# Fitting a nanobody to a phage helix-turn-helix protein

Charged side chains sit beside greasy ones at this site, so a binder must cover nonpolar surface while finding partners for the polar groups it takes out of water. The target is a helix-turn-helix domain protein from an uncultured Caudovirales phage, and the binder is a nanobody. Every structure and binding effect here is computed rather than measured.

Target sequence: MLIKVRGVTYPSVKAAAEALEVKTDAIYSALNRGNMDTVGMGKSQPRPVDLDGVVFPSIRSASLALGFGRTYLSKVLSRESAHGLKKVREAVEVYKEKNKCTT

Starting nanobody: QVQLVESGGGLVQAGDSLRLACAASGITFEFYDVGWFRQAPGKEREYIARIRSSGEPDYYADSVKGRYTISRDNAKNTAYLQMNSLKPEDTANYYCAAWRLGRLPPTENSNGYWGQGTQVTVSS

Computed backbone of the complex, before any changes:
Amino acid sequence: MLIKVRGVTYPSVKAAAEALEVKTDAIYSALNRGNMDTVGMGKSQPRPVDLDGVVFPSIRSASLALGFGRTYLSKVLSRESAHGLKKVREAVEVYKEKNKCTT
Amino acid sequence: QVQLVESGGGLVQAGDSLRLACAASGITFEFYDVGWFRQAPGKEREYIARIRSSGEPDYYADSVKGRYTISRDNAKNTAYLQMNSLKPEDTANYYCAAWRLGRLPPTENSNGYWGQGTQVTVSS
């Protein structure tokens, strides 16, 4: 199903939700009310974060799930720490290995 | 100042190949995902490919899957789109975009950086 938002066409609800940094529920809700113009423009709600294909509900939850403190991931990204990014990517690979049974 | 500059567009014949480049400046490139979009005359902009900051290409639109390959060279701050077996339907203005890793691809009105586009025209 093609999704059009503010002049951009997405091939699916999933692609639109990922691109607009919202849950698919927000896309379906906007479709139901017939107005896509404001989708993804709110800033008060946590947004999912996608690290190398692993999706977490928020930056804080990703940081904790990967075995860091609750602010570590946010600081790595804001400070653009190359060492921190390496640590985060290593942790994502470990996380993927631990969770392979959910293919 | 952040700048993305596309290059490599041009006029080609159906069946030809082209390689687009997206040169980035003013960002720490390894912290950004890169995507390619295209807009044909009278149509909406289409999201066609993504490469993650890690170097993993993980999205292609069905319309280009199997014909286009996205890649990046972090040492050169550049991403590429290899376009093979081009069709007249691929005629469009091609844009690159870059956004922080972990975030989703931008729209024209969201966070992220856009190039000014490079024209690809495929004649039959």
């Amino acid at each position: 199903m093609l999704i059009k938002v503010r002049g951009v066409t997405y091939p699916s609800v999933k692609a639109a939700a990922e691109a607009l940094e919202v849950k698919t529920d927000a896309i379906y809700s906007a479709l139901n009310r017939g107005n896509m113009d404001t989708v993804g423009m709110g800033k008060s709600q946590p947004r999912p974060v996608d690290l190398d294909g692993v999706v977490f509900p928020s930056i804080r939850s990703a940081s904790l799930a990967l075995g860091f403190g609750r602010t570590y991931l946010s600081k790595v990204l804001s400070r653009e720490s190359a060492h921190g990014l390496k640590k985060v990517r290593e942790a994502v690979e470990v996380y993927k290995e631990k969770n392979k049974c959910t293919t | 100042q952040v700048q993305l500059v596309e290059s490599g567009g041009g006029l080609v014949q159906a069946g030809d190949s082209l390689r687009l480049a997206c040169a980035a400046s003013g960002i720490t490139f390894e912290f950004y995902d890169v995507g390619w979009f295209r807009q044909a005359p009278g149509k909406e902009r289409e999201y066609i490919a993504r490469i993650r900051s890690s170097g993993e290409p993980d999205y292609y639109a069905d319309s280009v899957k199997g014909r286009y390959t996205i890649s990046r060279d972090n040492a050169k701050n550049t991403a590429y789109l290899q376009m093979n077996s081009l069709k007249p339907e691929d005629t469009a203005n091609y844009y690159c975009a870059a956004w922080r890793l972990g975030r989703l691809p931008p729209t024209e009105n969201s966070n992220g950086y856009w190039g000014q586009g490079t024209q690809v025209t495929v004649s039959s």

Numbering is sequential along each chain, not by an antibody scheme, and residues belong to the binder unless assigned to the target. Each mutant is built from and compared with the incumbent, the best design so far.

## Mutant 1

Q: The mutations are R to S at position 52 and P to L at position 105. R52, in the CDR2 loop, salt-bridges target D50 and rests against target D52; P105, in CDR3, grazes target A19. Is the mutant predicted to bind less or more avidly?

A: Far less avidly, so the starting design stays. No reliable pose emerges. Losing the salt bridge may matter, but so may replacing a loop-stiffening proline.

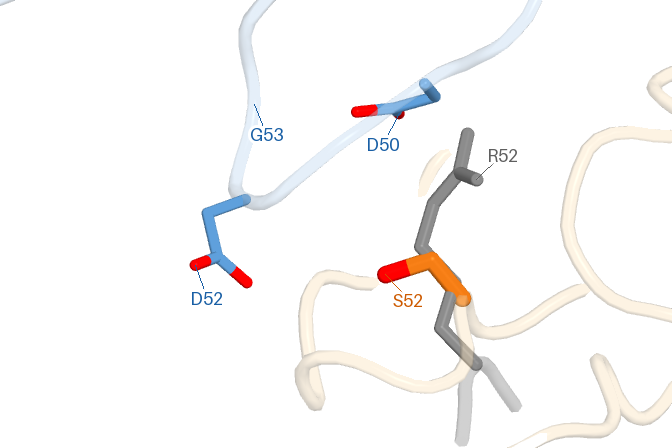
R to S at position 52, with the old side chain gray, the new one orange, and target D50, D52 and G53 blue. Here and below, any dashes link polar atoms that lie close in one sampled model; only those that persist from model to model count as bonds in the text.

## Mutant 2

Q: Y32 in CDR1 brushes target E80, and N109 in CDR3 lies against target R6. Should Y to M at position 32 with N to D at position 109 leave predicted binding intact, or change it?

A: Change it, for the worse. The binder's placement becomes uncertain. An acid near arginine looks attractive, so the old contacts offer little explanation.

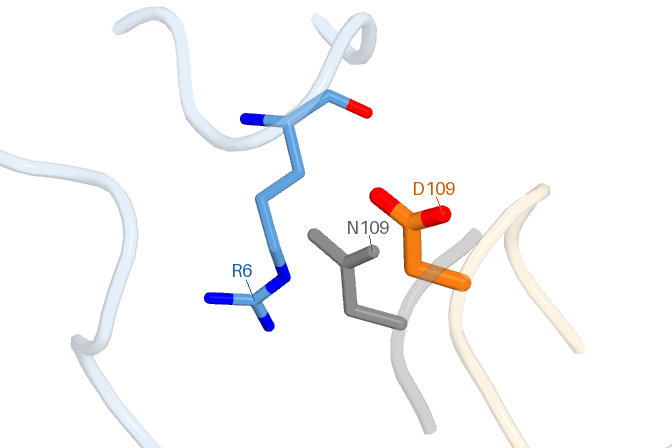
N to D at position 109, beside target R6.

## Mutant 3

Q: In CDR3, R103 touches the like-charged target R47, and L104 touches target E21. Assume R to K at position 103 and L to G at position 104. Is binding predicted to drop?

A: Yes. Neither new residue holds a contact, and the binder shifts. R100 gains packing against target L77 but loses its salt bridge to target E80, while S54 releases target D52 and L101 leaves target L85. Glycine may make the loop too flexible.

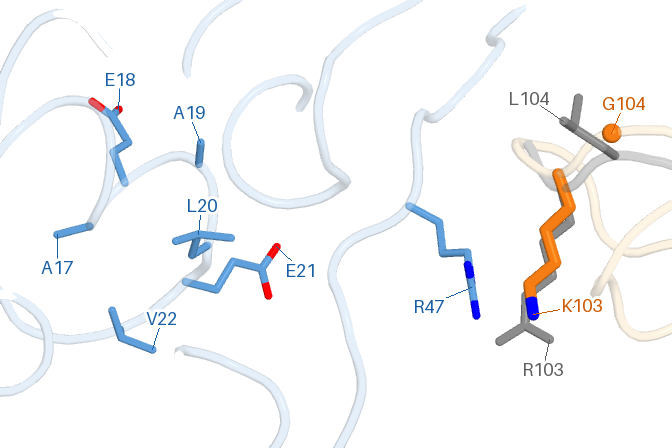
R to K at position 103 and L to G at position 104, with target E21 and R47.

## Mutant 4

Q: R100 in CDR3 salt-bridges target E80 and hydrogen-bonds to the backbone of target L77; P105 skims target A19. What happens to binding with R to L at position 100 and P to D at position 105?

A: It is predicted to fall sharply, with no dependable pose. Leucine's side chain can make neither of arginine's polar contacts, a plausible but unisolated cause.

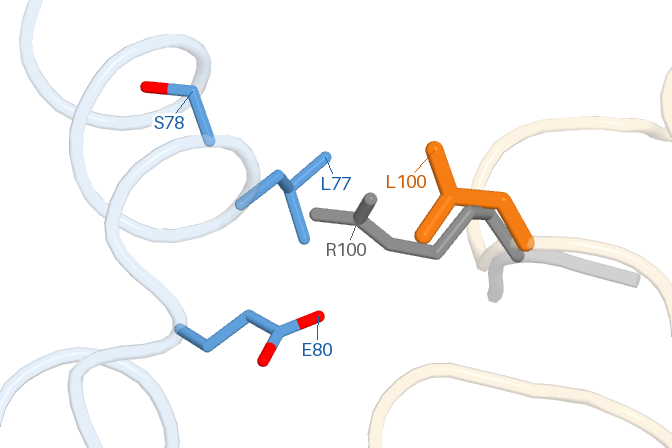
R to L at position 100, laid onto the incumbent's pose near target L77, S78 and E80.

## Mutant 5

Q: R52 pairs with target D50, and R100 with target E80. Is predicted binding tighter or looser after R to N at position 52 and R to Y at position 100?

A: Much looser. The complex cannot be modelled with confidence, perhaps because both salt bridges are removed together.

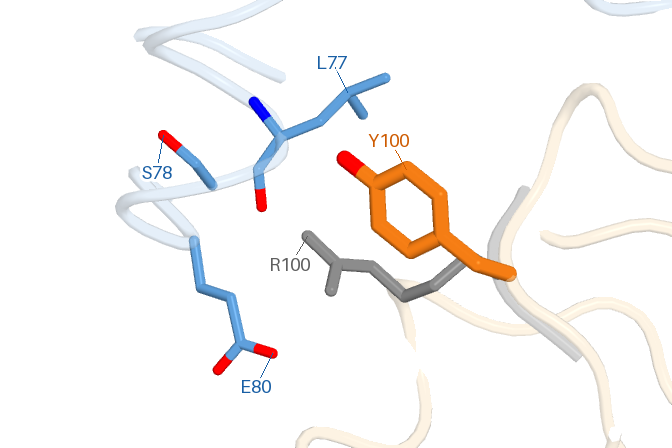
R to Y at position 100, laid onto the incumbent's pose near target L77, S78 and E80.

## Mutant 6

Q: S54 in CDR2 hydrogen-bonds to target D52, and G102 in CDR3 bonds backbone to backbone with target D50. What is the verdict on S to N at position 54 with G to L at position 102?

A: Looser predicted binding, with no clear pose. Leucine may crowd the closely paired backbones, although asparagine could also disturb the serine's contact.

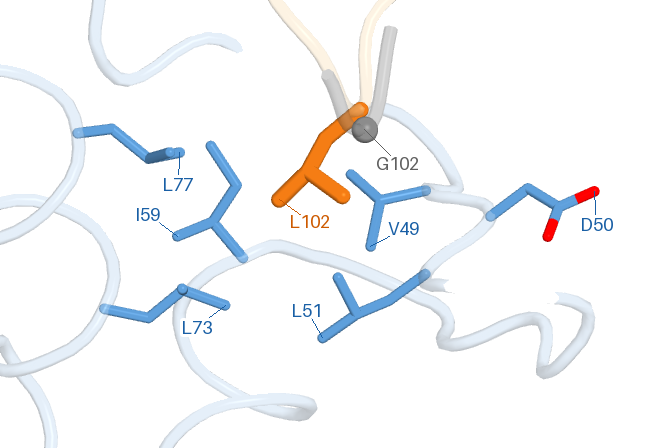
G to L at position 102, among target V49, D50, L51 and L77.

## Mutant 7

Q: T28 in CDR1 hydrogen-bonds to target E80, while Y59 in CDR2 has no lasting contact. With T to Y at position 28 and Y to I at position 59, is predicted binding less or more avid?

A: Less avid, and the starting design remains the incumbent. The pose is unresolved. Tyrosine keeps a hydroxyl but may hold it too far out to replace threonine's.

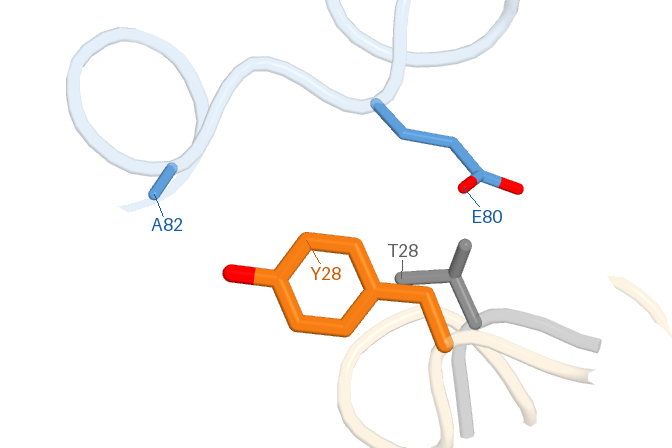
T to Y at position 28, near target E80 and A82.

## Mutant 8

Q: R52 contacts target D50 and D52, and L101 in CDR3 sits against target L77 and L85. Should R to Y at position 52 with L to M at position 101 change predicted binding?

A: Yes, for the better, and both mutations carry forward. Y52 lies across target D50, D52 and G53, hydrogen-bonding to the first and to the backbone of the last. M101 retains both leucine contacts. Target D50 also gains a salt bridge from binder R50, though the like-charged binder D58 comes close. The ring probably suits this surface by combining packing with hydrogen bonding, but flexible methionine may contribute too.

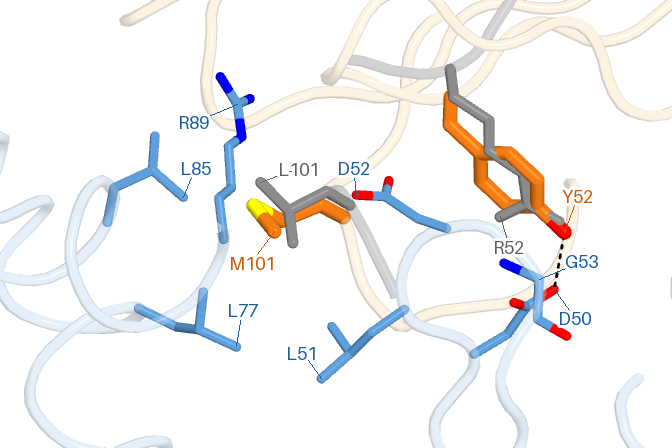
R to Y at position 52 and L to M at position 101, with target D50, D52, G53, L77 and L85.

## Mutant 9

Q: G102 bonds to the backbone of target D50, and L104 now touches target E18, A19 and E21. Assume G to R at position 102 and L to A at position 104. Is binding predicted to drop?

A: Yes, steeply, and no trustworthy pose remains. Arginine may be too bulky for the backbone pairing, while alanine offers less packing surface than leucine.

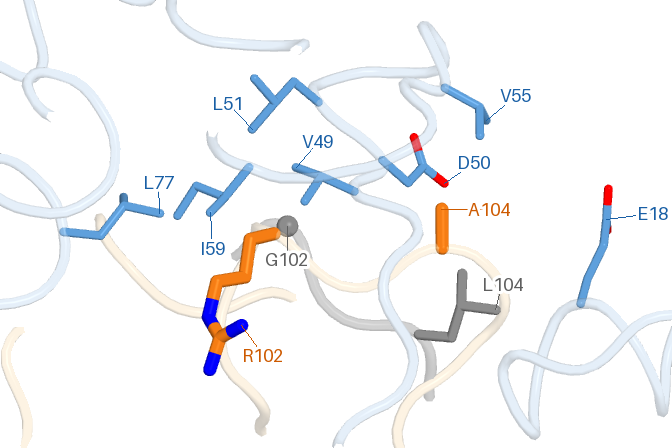
G to R at position 102 and L to A at position 104, laid onto the incumbent's pose near target E18, D50 and L51.

## Mutant 10

Q: E56 in CDR2 salt-bridges target K96, and L104 touches target E18, A19 and E21. What happens to binding with E to L at position 56 and L to Y at position 104?

A: It is predicted to rise, making this the incumbent. The binder repositions, with L56 against target D52 and Y104 against target D50. Added packing around these acids may outweigh the lost salt bridge, though the mutations' shares cannot be separated.

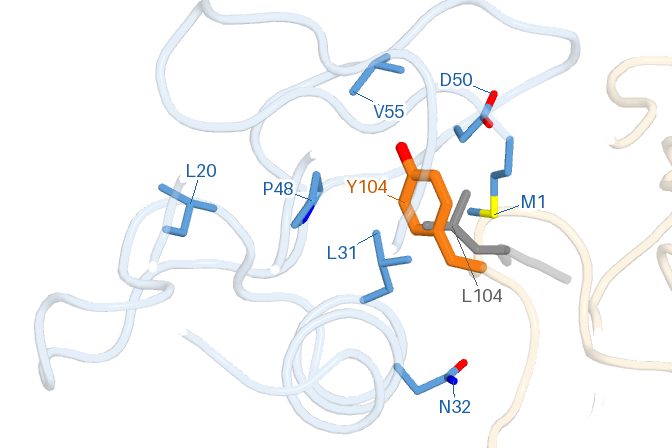
L to Y at position 104, with target P48, D50 and V55.

## Mutant 11

Q: G102 pairs with the backbone of target D50, while S110 in CDR3 has no stable partner. Is predicted binding tighter or looser after G to A at position 102 and S to D at position 110?

A: Looser. Yet A102 keeps the backbone bond and touches target V49 and L51, and D110 salt-bridges target R47. These added contacts do not explain the decline.

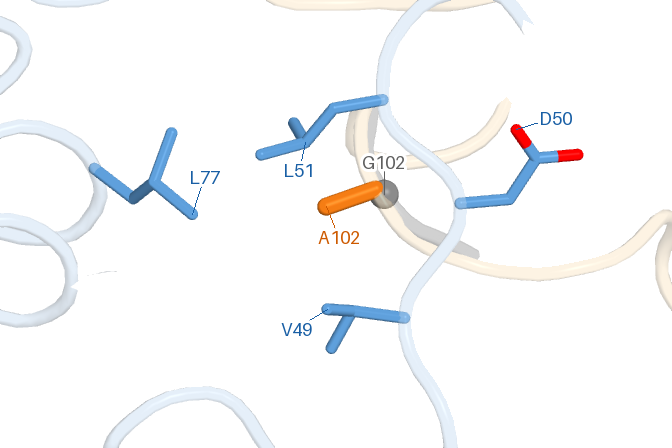
G to A at position 102, beside target V49, D50, L51 and L77.

## Mutant 12

Q: G102 bonds to target D50, and R103 sits near the like-charged target R47. What is the verdict on G to A at position 102 with R to I at position 103?

A: Looser, by prediction. In a shifted pose, A102 touches target L51 but lacks the backbone bond, I103 only grazes target R47, I59 and L77, and Y104 leaves target D50. Those losses may outweigh any relief of charge repulsion.

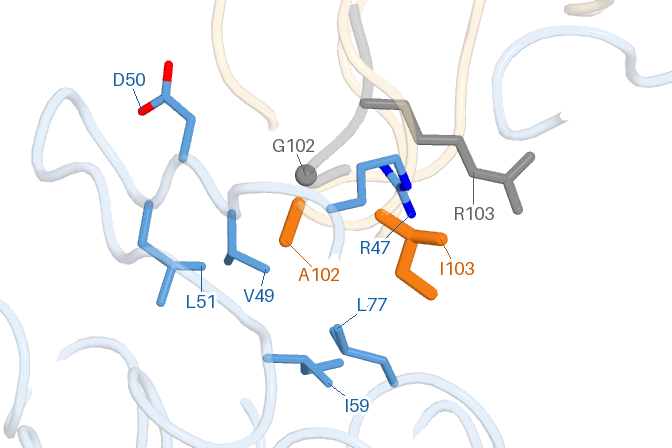
G to A at position 102 and R to I at position 103, near target R47, D50 and L51, with the old binder laid onto the new pose.

## Mutant 13

Q: W99 in CDR3 makes no persistent contact, and G102 bonds to target D50. With W to A at position 99 and G to A at position 102, is predicted binding less or more avid?

A: More avid, and both mutations carry forward. A99 has no steady contact, and A102 preserves the backbone bond. As the pose shifts, Y104 adds packing against target V49 and V55, and T28 against target E80, while R50 loses its salt bridge. Removing tryptophan may let the loop settle differently. Since A102 also appears in losing mutants, its value alone is unclear.

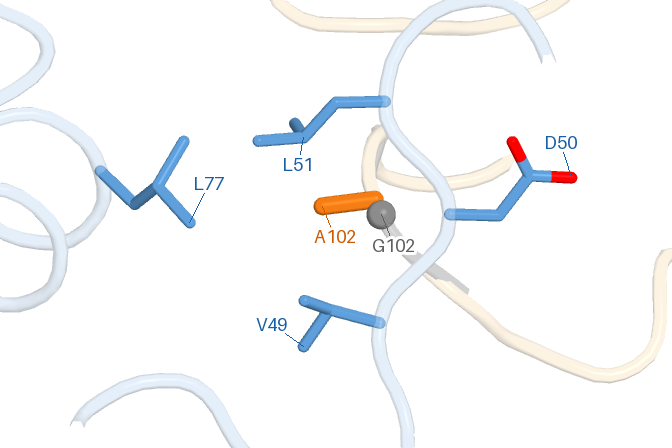
G to A at position 102, with target V49, D50, L51 and L77.

## Mutant 14

Q: R103 now only brushes target D50, and P105 has no regular contact. What happens to binding with R to I at position 103 and P to G at position 105?

A: It is expected to fall sharply. Neither replacement engages the target, the binder moves, and Y104 loses target D50. The original neighbours may hold that tyrosine in place.

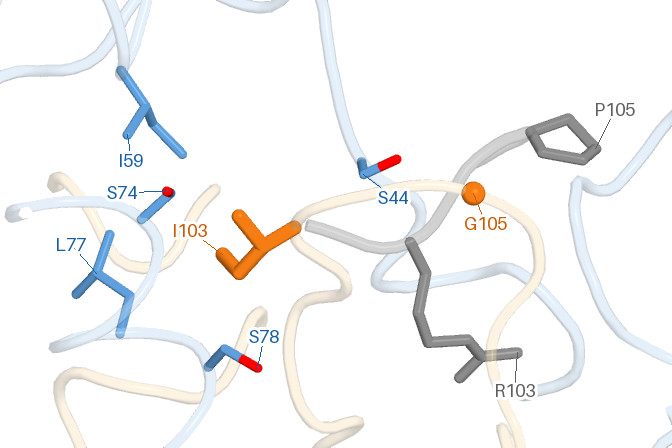
R to I at position 103 and P to G at position 105, near target I59, S74 and L77, with the old binder laid onto the new pose.

## Mutant 15

Q: Neither N109 nor S110 now touches the target consistently. Assume N to E at position 109 and S to D at position 110. Is binding predicted to drop?

A: Yes, greatly, with no convincing pose. Direct contacts do not account for this, though adjacent negative charges might unsettle CDR3.

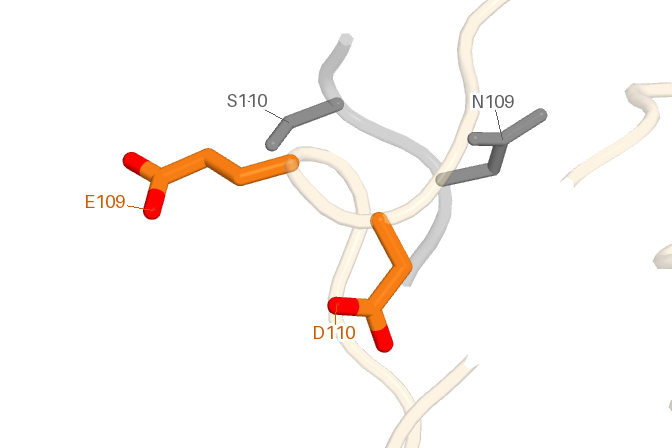
N to E at position 109 and S to D at position 110, laid onto the incumbent's pose, with no target residue close enough to draw.

## Mutant 16

Q: Y52 covers target D50, D52 and G53, while S54 bonds to target D52 and touches target R89. What is the verdict on Y to K at position 52 with S to Y at position 54?

A: Much looser predicted binding. K52 salt-bridges target D50, Y54 takes over the old tyrosine's contacts, and T28 and Y32 gain bonds to target E80. However, S53 loses its hydrogen bonds to target R89, and L56 leaves target D52. Relocating the ring seems to pull CDR2 out of register.

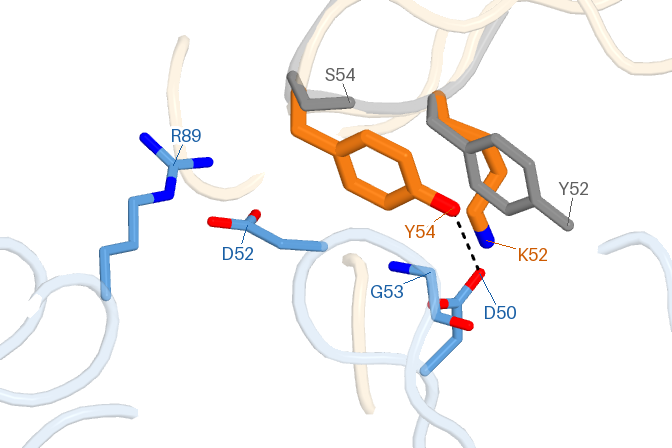
Y to K at position 52 and S to Y at position 54, near target D50, D52, G53 and R89, with the old binder laid onto the new pose.

## What this target wants

Mutant 13 is the best design, carrying Y52, L56, A99, M101, A102 and Y104. Its interface is modelled with confidence, and its predicted binding is far better than the starting design's.

Final sequence: QVQLVESGGGLVQAGDSLRLACAASGITFEFYDVGWFRQAPGKEREYIARIYSSGLPDYYADSVKGRYTISRDNAKNTAYLQMNSLKPEDTANYYCAAARMARYPPTENSNGYWGQGTQVTVSS

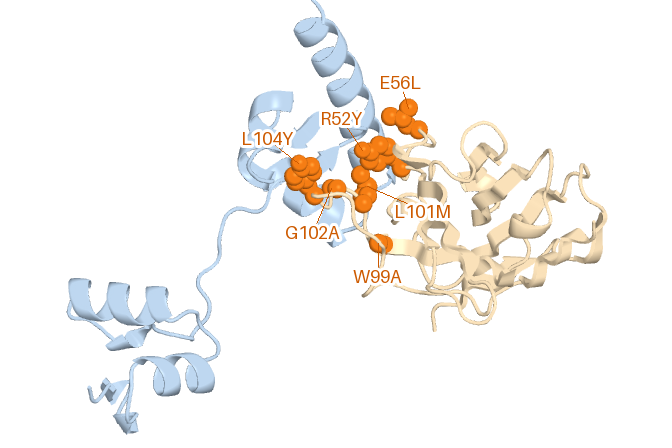
The final complex, with the target pale blue, the binder pale orange, and side chains that differ from the start as orange spheres.

Around target D50 and D52, the predictions favor broad packing with hydrogen bonds: tyrosines at binder positions 52 and 104, leucine at 56, and a small residue at 102 for backbone pairing. Small, polar S53 and S54 bond to target R89 and D52, respectively.

On the helical side, they favor hydrophobic F31 and M101 against target L77 and L85, with T28's hydroxyl and R100's positive charge meeting target E80.

They disfavor mutants that put bulk at 102, move the tyrosine from 52 to 54, replace R100, R103 or P105, or add acids at 109 or 110. Because the mutations come in pairs, each single-position preference remains an inference.